# Side-chain swaps in a minibinder directed at an Encephalitozoon CutA homolog

A tryptophan on a β-strand was the most distinctive residue of the site, which also took in glutamates, tyrosines and prolines spread over strands, helices and loops. The target was the probable divalent-cation tolerance protein CutA homolog from Encephalitozoon, and the binder was an 83-residue minibinder that met it with two helices.

Target sequence: MKRPFAVSVTYPTRESAEESSCELVRRRLAACCQISEITSIYFWKEAIVKETEYKLIAKTFSSLFAGIQEFVAGSHPYEVPEITGMEMHLASRQYLEWMNSCVDDTGQAPNTRQ

Starting binder sequence: SAADLLDFRVGFVGRTLRVLLREGATERRVFKLFASLAGMRRNLEALRGRMSRERYERLARQLRQIRRDIEEADRQARERAAQ

Structure prediction before any mutation:
């Protein structure tokens, strides 16, 4: 049984987060992607740095995580991007039905009118 | 295919880098971009036999331009850090 999942990926620019979001939706790997501006605080070269970044949250299913990871790892502007996943323990039934209608975890290609 | 994904990535990195040049990249981002360039160059060589010569040469040219752009971002970041 597939589980609803949120995949988080961090990008250096709003444009890169948007481009990746569009690709994930177009490829039917995510039902929806949400982007927020964040401040990242961490050690770099023994100093605490603060950096504005853009978090992409992809609403999807656990069965699609491997495909999302392959796309993001193979396309991301950074060599080792932040890619994390969180299972949605609870979600409304109608929202889950909508999500399921948006994705393709059976390997079918999106309708392209070709 | 792995070659198609690399092709997409090279374009994606190029587009992202142009934005970072306009907005100003930090030294940390420059470091990460140099690491990404090295990864893409290794991937290009690993996939050389799985693409046309024309595609290989185009991607190689794009990676050389990306290197020049990262070097410019690096110069700008160093100048800002010195102020």
């Amino acid at each position: 049984m597939k589980r609803p999942f949120a995949v988080s990926v961090t990008y250096p620019t709003r444009e890169s987060a948007e481009e990746s979001s569009c690709e994930l939706v177009r490829r039917r790997l995510a039902a929806c992607c949400q982007i927020s501006e964040i401040t990242s605080i961490y050690f770099w070269k023994e100093a605490i740095v603060k950096e504005t970044e853009y978090k992409l949250i992809a609403k999807t299913f656990s069965s699609l995580f491997a495909g999302i990871q392959e796309f993001v790892a193979g396309s991301h502007p950074y060599e080792v991007p932040e890619i994390t996943g969180m299972e949605m323990h609870l979600a409304s039934r109608q929202y889950l039905e909508w999500m399921n209608s948006c994705v393709d975890d059976t390997g079918q290609a999106p309708n392209t009118r070709q | 295919s792995a070659a198609d994904l690399l092709d997409f990535r090279v374009g994606f990195v190029g587009r992202t880098l142009r934005v970072l040049l306009r907005e100003g990249a930090t030294e940390r981002r420059v470091f990460k971009l140099f690491a990404s360039l090295a990864g893409m160059r290794r991937n290009l060589e690993a996939l050389r036999g799985r693409m046309s010569r024309e595609r290989y040469e185009r991607l190689a040219r794009q990676l050389r331009q990306i290197r020049r752009d990262i070097e410019e971002a690096d110069r700008q970041a160093r100048e800002r850090a010195a102020q």

All structures and outcomes described here were computed, and none was checked by experiment. Each candidate carried one swap and was compared with the parent sequence, the best design up to that point.

## 1. Arginine 29 to glutamine

Arg29, in the binder's second helix, formed a salt bridge with target Glu51, lay against Pro12 and hydrogen-bonded to the backbone of Pro12 and Thr52. In terms of predicted binding, glutamine was an improvement, and this candidate became the parent sequence. Gln29 made only a hydrogen bond to Glu51. The contacts did not explain the gain, although a shorter, neutral side chain may have sat more comfortably beside the binder's Arg28, which already paired with that glutamate.

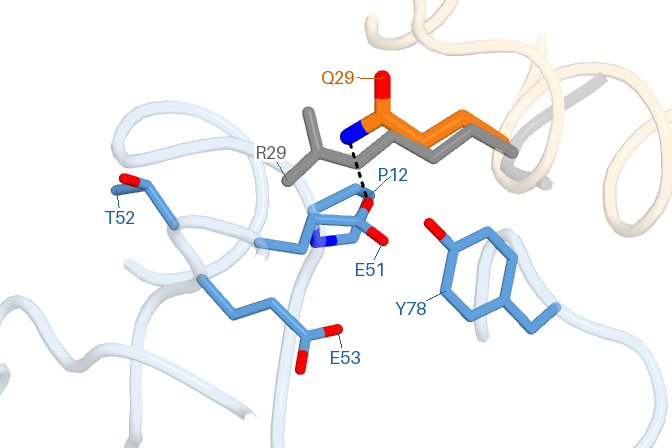
Arginine 29 (gray) to glutamine (orange), with target residues Pro12, Glu51, Thr52, Glu53 and Tyr78 in blue. Only one of the repeated predictions is pictured each time, with dashes for its possible hydrogen bonds; some don't hold up in repeat predictions, and the text doesn't count them.

## 2. Arginine 9 to asparagine

Arg9, in the binder's first helix, rested on target Gly74 and Ser75, hydrogen-bonded to the backbone of His76 and Tyr78, and formed a salt bridge with Glu79. The model indicated severely impaired binding with asparagine. Asn9 kept the nearer contacts but lost those to Tyr78 and Glu79, probably because it had neither the reach nor the charge to engage the glutamate.

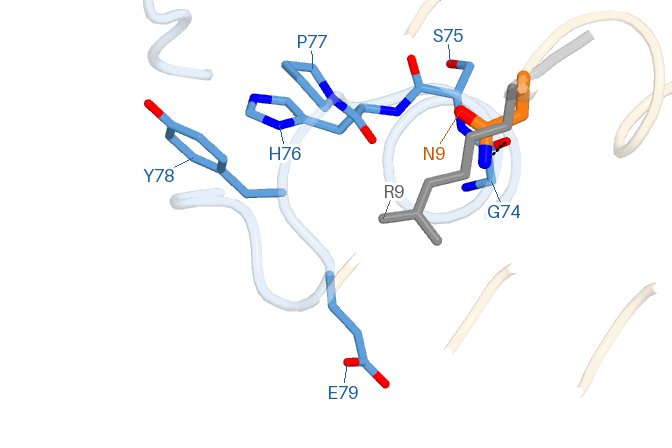
Arginine 9 to asparagine, beside target Gly74 through Glu79.

## 3. Arginine 9 to histidine

Histidine was next placed at binder position 9, where arginine spanned the target from Gly74 to Glu79. The computed verdict was an impaired binder. His9 still lay against Gly74 and Ser75 and hydrogen-bonded to the backbone of Gly74 and His76, while binder Phe8 gained contact with target Glu19. These additions apparently could not make up for the missing salt bridge.

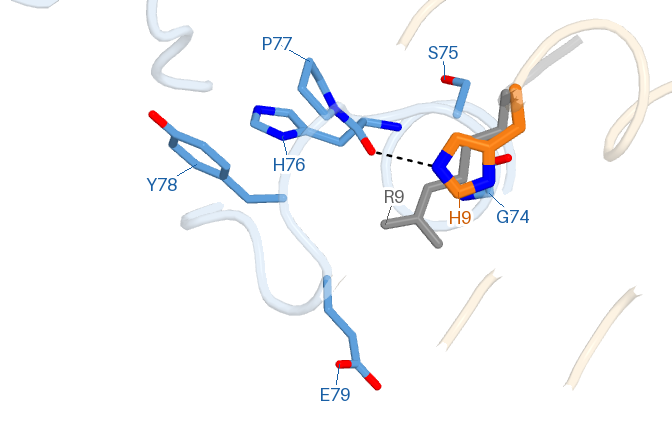
Arginine 9 to histidine, with target residues Gly74 through Glu79.

## 4. Arginine 9 to methionine

This swap replaced binder Arg9, partner to target Glu79 and the nearby backbone, with a long nonpolar side chain. The methionine variant was predicted to bind far worse. Met9 touched Gly74 and Ser75 but made no polar interactions, and binder Leu5 lost contact with Gly74. Length alone evidently did not suffice beside an acidic loop.

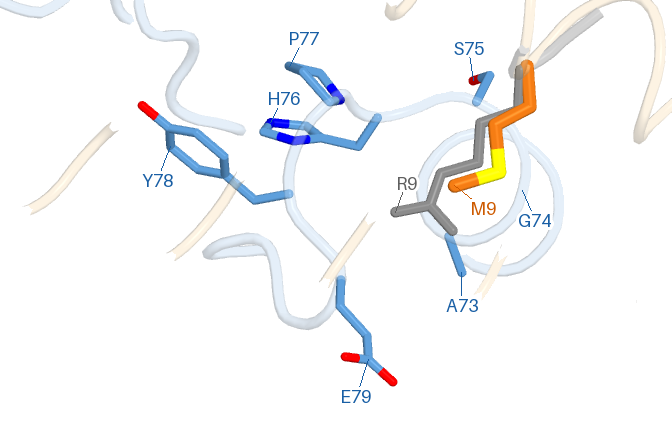
Arginine 9 to methionine, near target Ala73 through Glu79.

## 5. Lysine 32 to valine

Lys32, in the binder's second helix, lay against target Tyr78. In the predictions, valine appeared to impair binding severely. The variant could not be placed reliably on the target, so no new contacts could be assigned. Lysine's flexible chain can stretch along an aromatic ring, which a short, β-branched residue may have been unable to do.

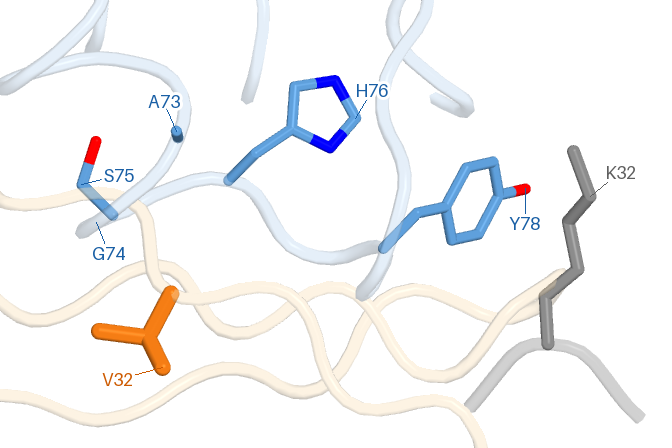
Lysine 32 to valine, with the variant laid onto the parent's pose beside target Ala73 through His76 and Tyr78.

## 6. Glutamine 29 to leucine

Binder Gln29 hydrogen-bonded to target Glu51. For predicted binding, leucine was a large step backward from the parent sequence. Leu29 settled against Pro12 and Tyr78 and gave up the hydrogen bond. Elsewhere, binder Arg28 lost a salt bridge with target Glu53, Arg9 its bond to the Tyr78 backbone, and Phe12 its contact with Ser20. Both arginine and glutamine had offered Glu51 a polar partner, and hydrophobic contact seemed a poor substitute.

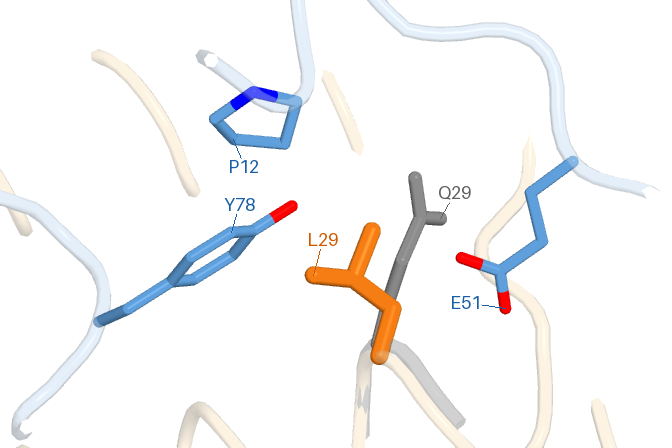
Glutamine 29 to leucine, with target Pro12, Glu51 and Tyr78.

## 7. Leucine 5 to isoleucine

Leu5, early in the binder's first helix, rested on target Gly74. The model returned essentially unaltered binding for isoleucine, and the parent sequence was retained. Ile5 covered the same glycine, suggesting that the branching pattern mattered little there. Binder Ser36 exchanged its contact with target Tyr78 for a hydrogen bond to the Glu79 backbone, and binder Phe12 no longer touched Tyr11.

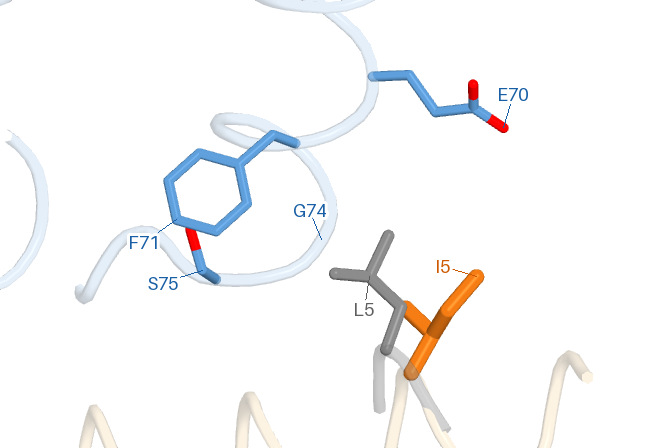
Leucine 5 to isoleucine, facing target Glu70, Phe71, Gly74 and Ser75.

## 8. Leucine 20 to asparagine

Leu20, toward the other end of the same binder helix, touched target Thr13. The asparagine candidate was judged, computationally, a much poorer binder. No dependable binding arrangement emerged. A polar amide may have spoiled a hydrophobic contact with the threonine, or its low helix propensity may have unsettled the binder itself.

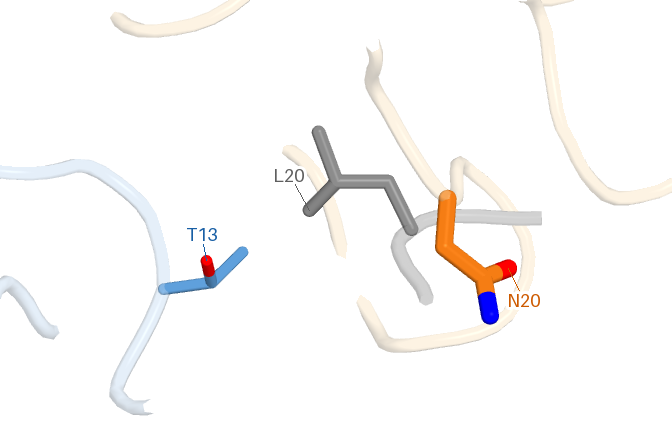
Leucine 20 to asparagine, next to target Thr13.

## 9. Threonine 16 to glutamine

In the parent sequence, Thr16 of the binder's first helix sat against target Ser16 and Pro77. The glutamine variant was expected to bind far less well. Its position on the target remained uncertain, leaving the cause open. One possibility was that the space between the target's helix and its proline loop had no room for a longer side chain.

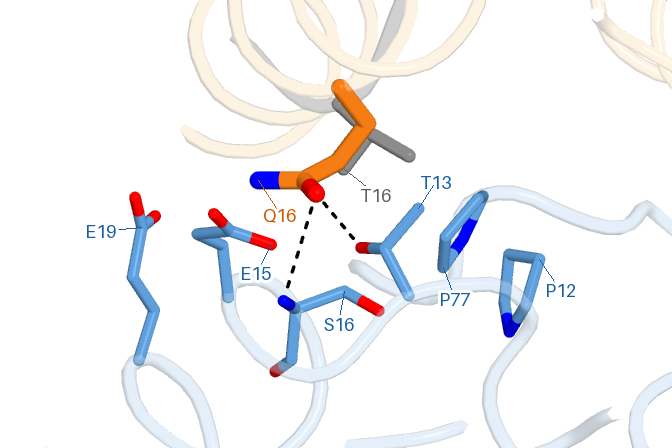
Threonine 16 to glutamine, among target Pro12, Thr13, Glu15, Ser16, Glu19 and Pro77.

## 10. Serine 36 to arginine

Ser36, in the binder's second helix, hydrogen-bonded to the backbone of target Pro77 and touched Tyr78. Arginine appeared to weaken the modelled binding. Arg36 lay along Pro77, Tyr78 and Glu79, formed a salt bridge with Glu79 and bonded to the backbone of Ala73 and His76. However, binder Arg9 traded its backbone bonds to His76 and Tyr78 for a bond to Gly74, and Leu5 lost contact with that glycine. The new arginine probably competed with Arg9 for the same loop.

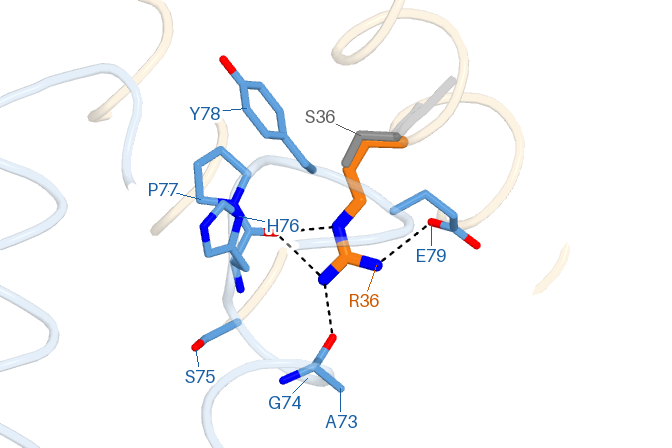
Serine 36 to arginine, along target Ala73 through Glu79.

## 11. Leucine 5 to methionine

Binder Leu5, which covered target Gly74, was swapped for unbranched methionine. In predicted binding this was neither a gain nor a loss, and leucine stayed. Met5 kept the glycine contact, and binder Ser36 gained a bond to the backbone of target Glu79. Because glycine has no side chain, it may have offered a shallow surface that various aliphatic residues covered equally well.

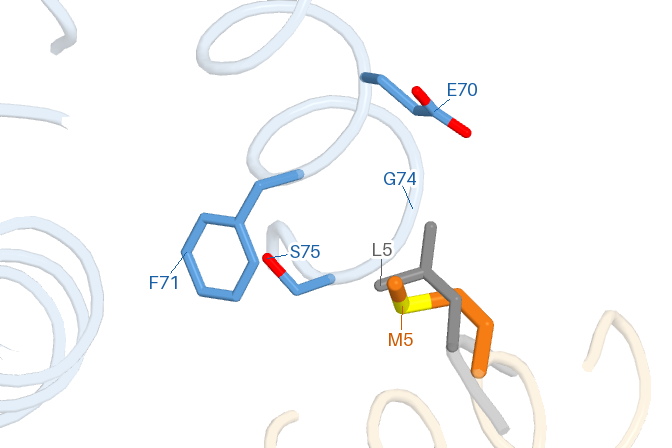
Leucine 5 to methionine, opposite target Glu70, Phe71, Gly74 and Ser75.

## 12. Arginine 15 to glycine

Arg15, in the binder's first helix, formed a salt bridge with target Glu19. The calculation pointed to impaired binding with glycine. Gly15 made no lasting contact, binder Phe12 lost touch with target Tyr11 and Ser16, and Arg9 lost its bond to the Tyr78 backbone. Removal of the ion pair and glycine's tendency to loosen helices could both have contributed.

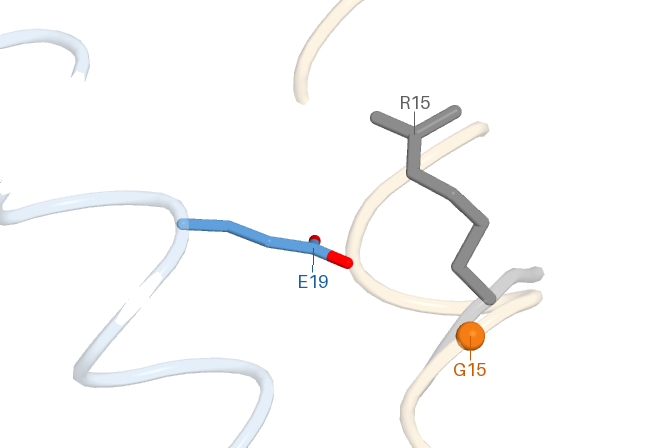
Arginine 15 to glycine, with target Glu19.

## 13. Lysine 32 to isoleucine

Binder Lys32, which rested along target Tyr78, was replaced with isoleucine. The predicted verdict was a severely impaired binder. As with valine, no convincing complex was obtained, so a slightly larger hydrophobic group did not help. Both replacements were uncharged and β-branched, and the results could not distinguish lost charge from unsuitable shape.

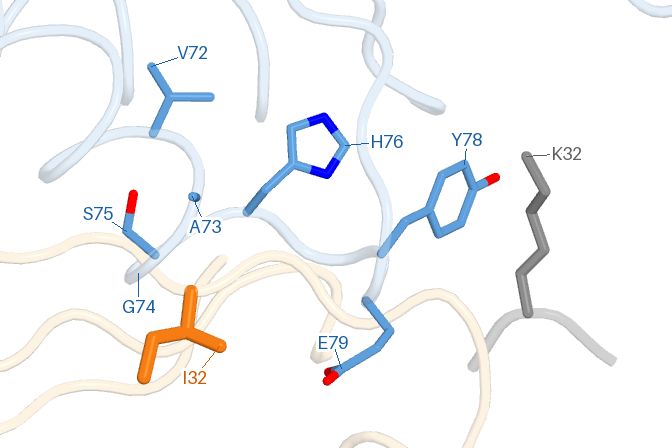
Lysine 32 to isoleucine, with the variant superimposed on the parent's pose near target Val72 through His76, Tyr78 and Glu79.

## 14. Leucine 33 to tryptophan

Leu33, in the binder's second helix, only grazed target Pro77. The tryptophan variant bound far worse in the model. Trp33 made fuller contact with the proline, while binder Ser36 lost contact with target Tyr78 and bonded to the Glu79 backbone. That same shift had been harmless with isoleucine at position 5, so the contacts did not account for the result. The bulky ring may have strained the fit.

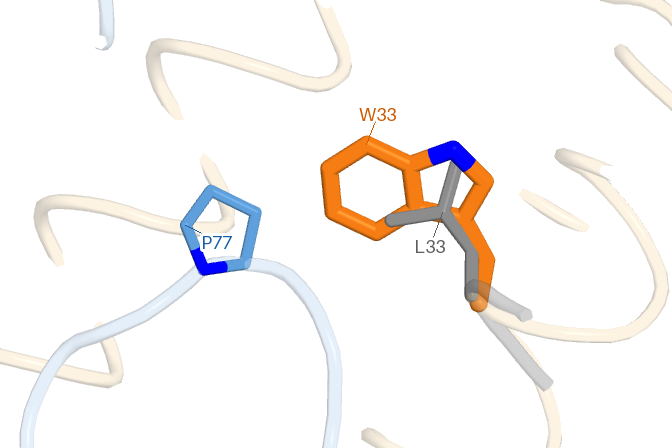
Leucine 33 to tryptophan, beside target Pro77.

## 15. Arginine 9 to threonine

Threonine was substituted for binder Arg9, which linked the backbone of the target loop and the side chain of Glu79. This swap appeared to reduce predicted binding sharply. Thr9 touched Gly74 and Ser75 and hydrogen-bonded to the Gly74 backbone, while binder Phe12 lost contact with target Ser20. Like the earlier replacements, threonine formed no salt bridge with Glu79, the likeliest shared cause of their losses.

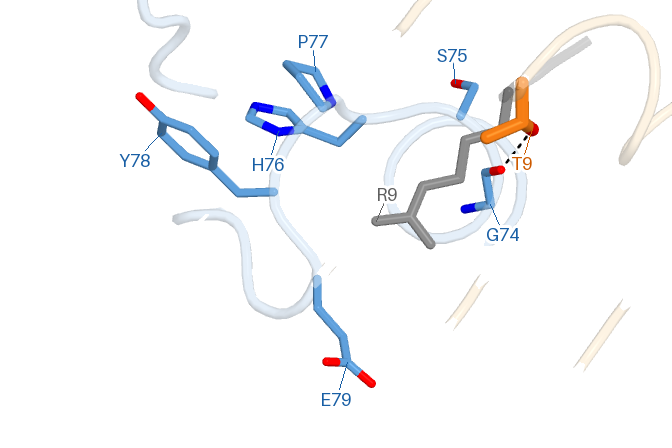
Arginine 9 to threonine, next to target Gly74 through Glu79.

## 16. Phenylalanine 12 to leucine

Phe12, midway along the binder's first helix, contacted target Tyr11, Ser16, Glu19, Ser20 and Ser75. In terms of computed binding, leucine was an improvement, and this candidate became the parent sequence. Leu12 kept Ser16 and Glu19, gave up the others and reached Pro77. Binder Arg15 now lay against Glu19, and binder Glu23 was no longer close to the like charge of target Glu15, although Arg9 lost its bond to the Tyr78 backbone. The smaller side chain may have let the helix seat more favorably.

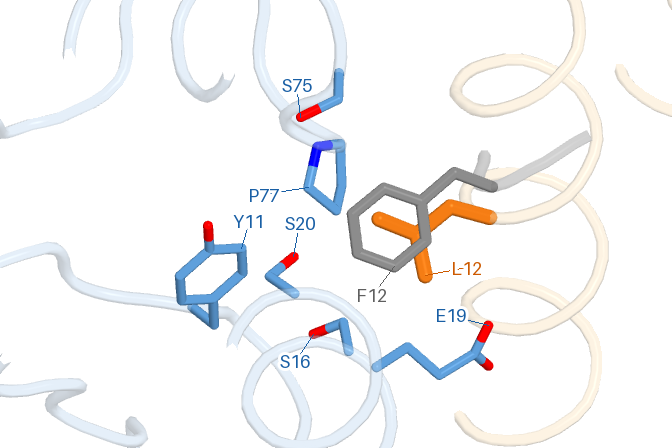
Phenylalanine 12 to leucine, among target Tyr11, Ser16, Glu19, Ser20, Ser75 and Pro77.

## 17. Leucine 33 to tryptophan, with leucine at position 12

In the new parent sequence, binder Leu33 brushed target Pro77 and Tyr78. The model reported severely impaired binding for tryptophan. Trp33 lay against Tyr78, binder Ser36 again moved from that tyrosine to the Glu79 backbone, and binder Gln29 sat less closely against target Glu51. Similar outcomes in both backgrounds suggested that the position could not accommodate so large a ring.

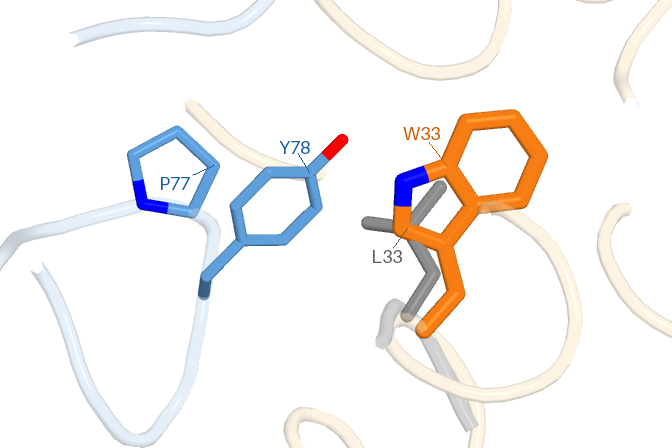
Leucine 33 to tryptophan, with target Pro77 and Tyr78.

## 18. Arginine 9 to lysine

Binder Arg9 now touched target Gly74 and Ser75, bonded to the His76 backbone and paired with Glu79. The lysine candidate was predicted to be an equivalent binder, and arginine was retained. Lys9 reproduced all of these interactions. This supported the inference that the position needed a long, positively charged side chain, though not necessarily a guanidinium group.

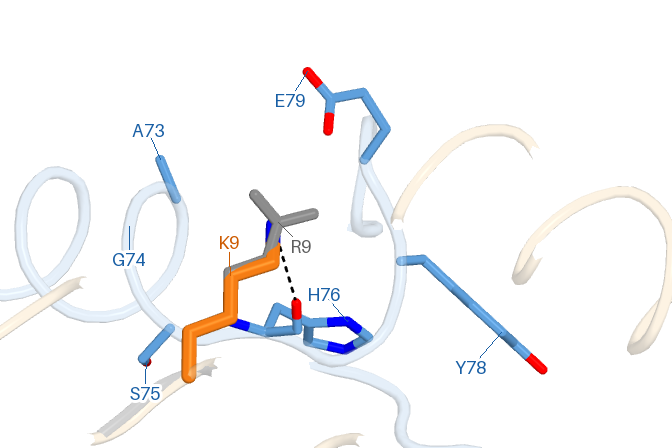
Arginine 9 to lysine, near target Ala73 through His76, Tyr78 and Glu79.

## Final design and the preferences of the target

The best design combined arginine 29 to glutamine with phenylalanine 12 to leucine. It was predicted to bind far better than the starting design, with a confidently modelled interface.

Final binder sequence: SAADLLDFRVGLVGRTLRVLLREGATERQVFKLFASLAGMRRNLEALRGRMSRERYERLARQLRQIRRDIEEADRQARERAAQ

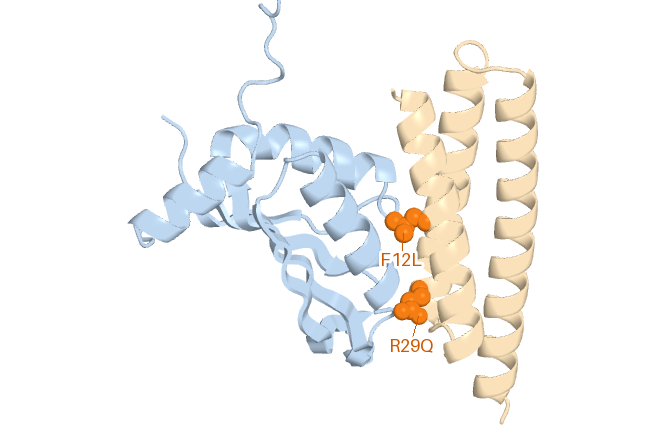
The final complex, with the target in pale blue, the binder in pale orange and the side chains that differ from the start as orange spheres.

On the binder's first helix, the predictions favored arginine or lysine at position 9, reaching target Glu79, and arginine over glycine at 15, opposite Glu19. Leucine was preferred to phenylalanine at 12, between target Ser16, Glu19 and Pro77, and to asparagine at 20, against Thr13. Threonine was preferred to glutamine at 16. Position 5, over target Gly74, accepted leucine, isoleucine or methionine.

On the second helix, they favored a neutral hydrogen-bonding glutamine at 29 for target Glu51, lysine at 32 along Tyr78, leucine at 33, and a small serine at 36 beside the Pro77 backbone. Binder Glu27, Arg28 and Phe31 surrounded the target's distinctive Trp44, with Arg28 also engaging Tyr42, Glu51, Glu53 and Glu82, and binder Arg42 paired with Glu79. These residues were never varied, so their importance was untested.

The predictions argued against losing the charge at binder position 9, against leucine at 29 and against β-branched hydrophobic residues at 32. They also disfavored extra bulk near the target's Pro77 loop, whether glutamine at 16, tryptophan at 33 or arginine at 36, even where it created new contacts.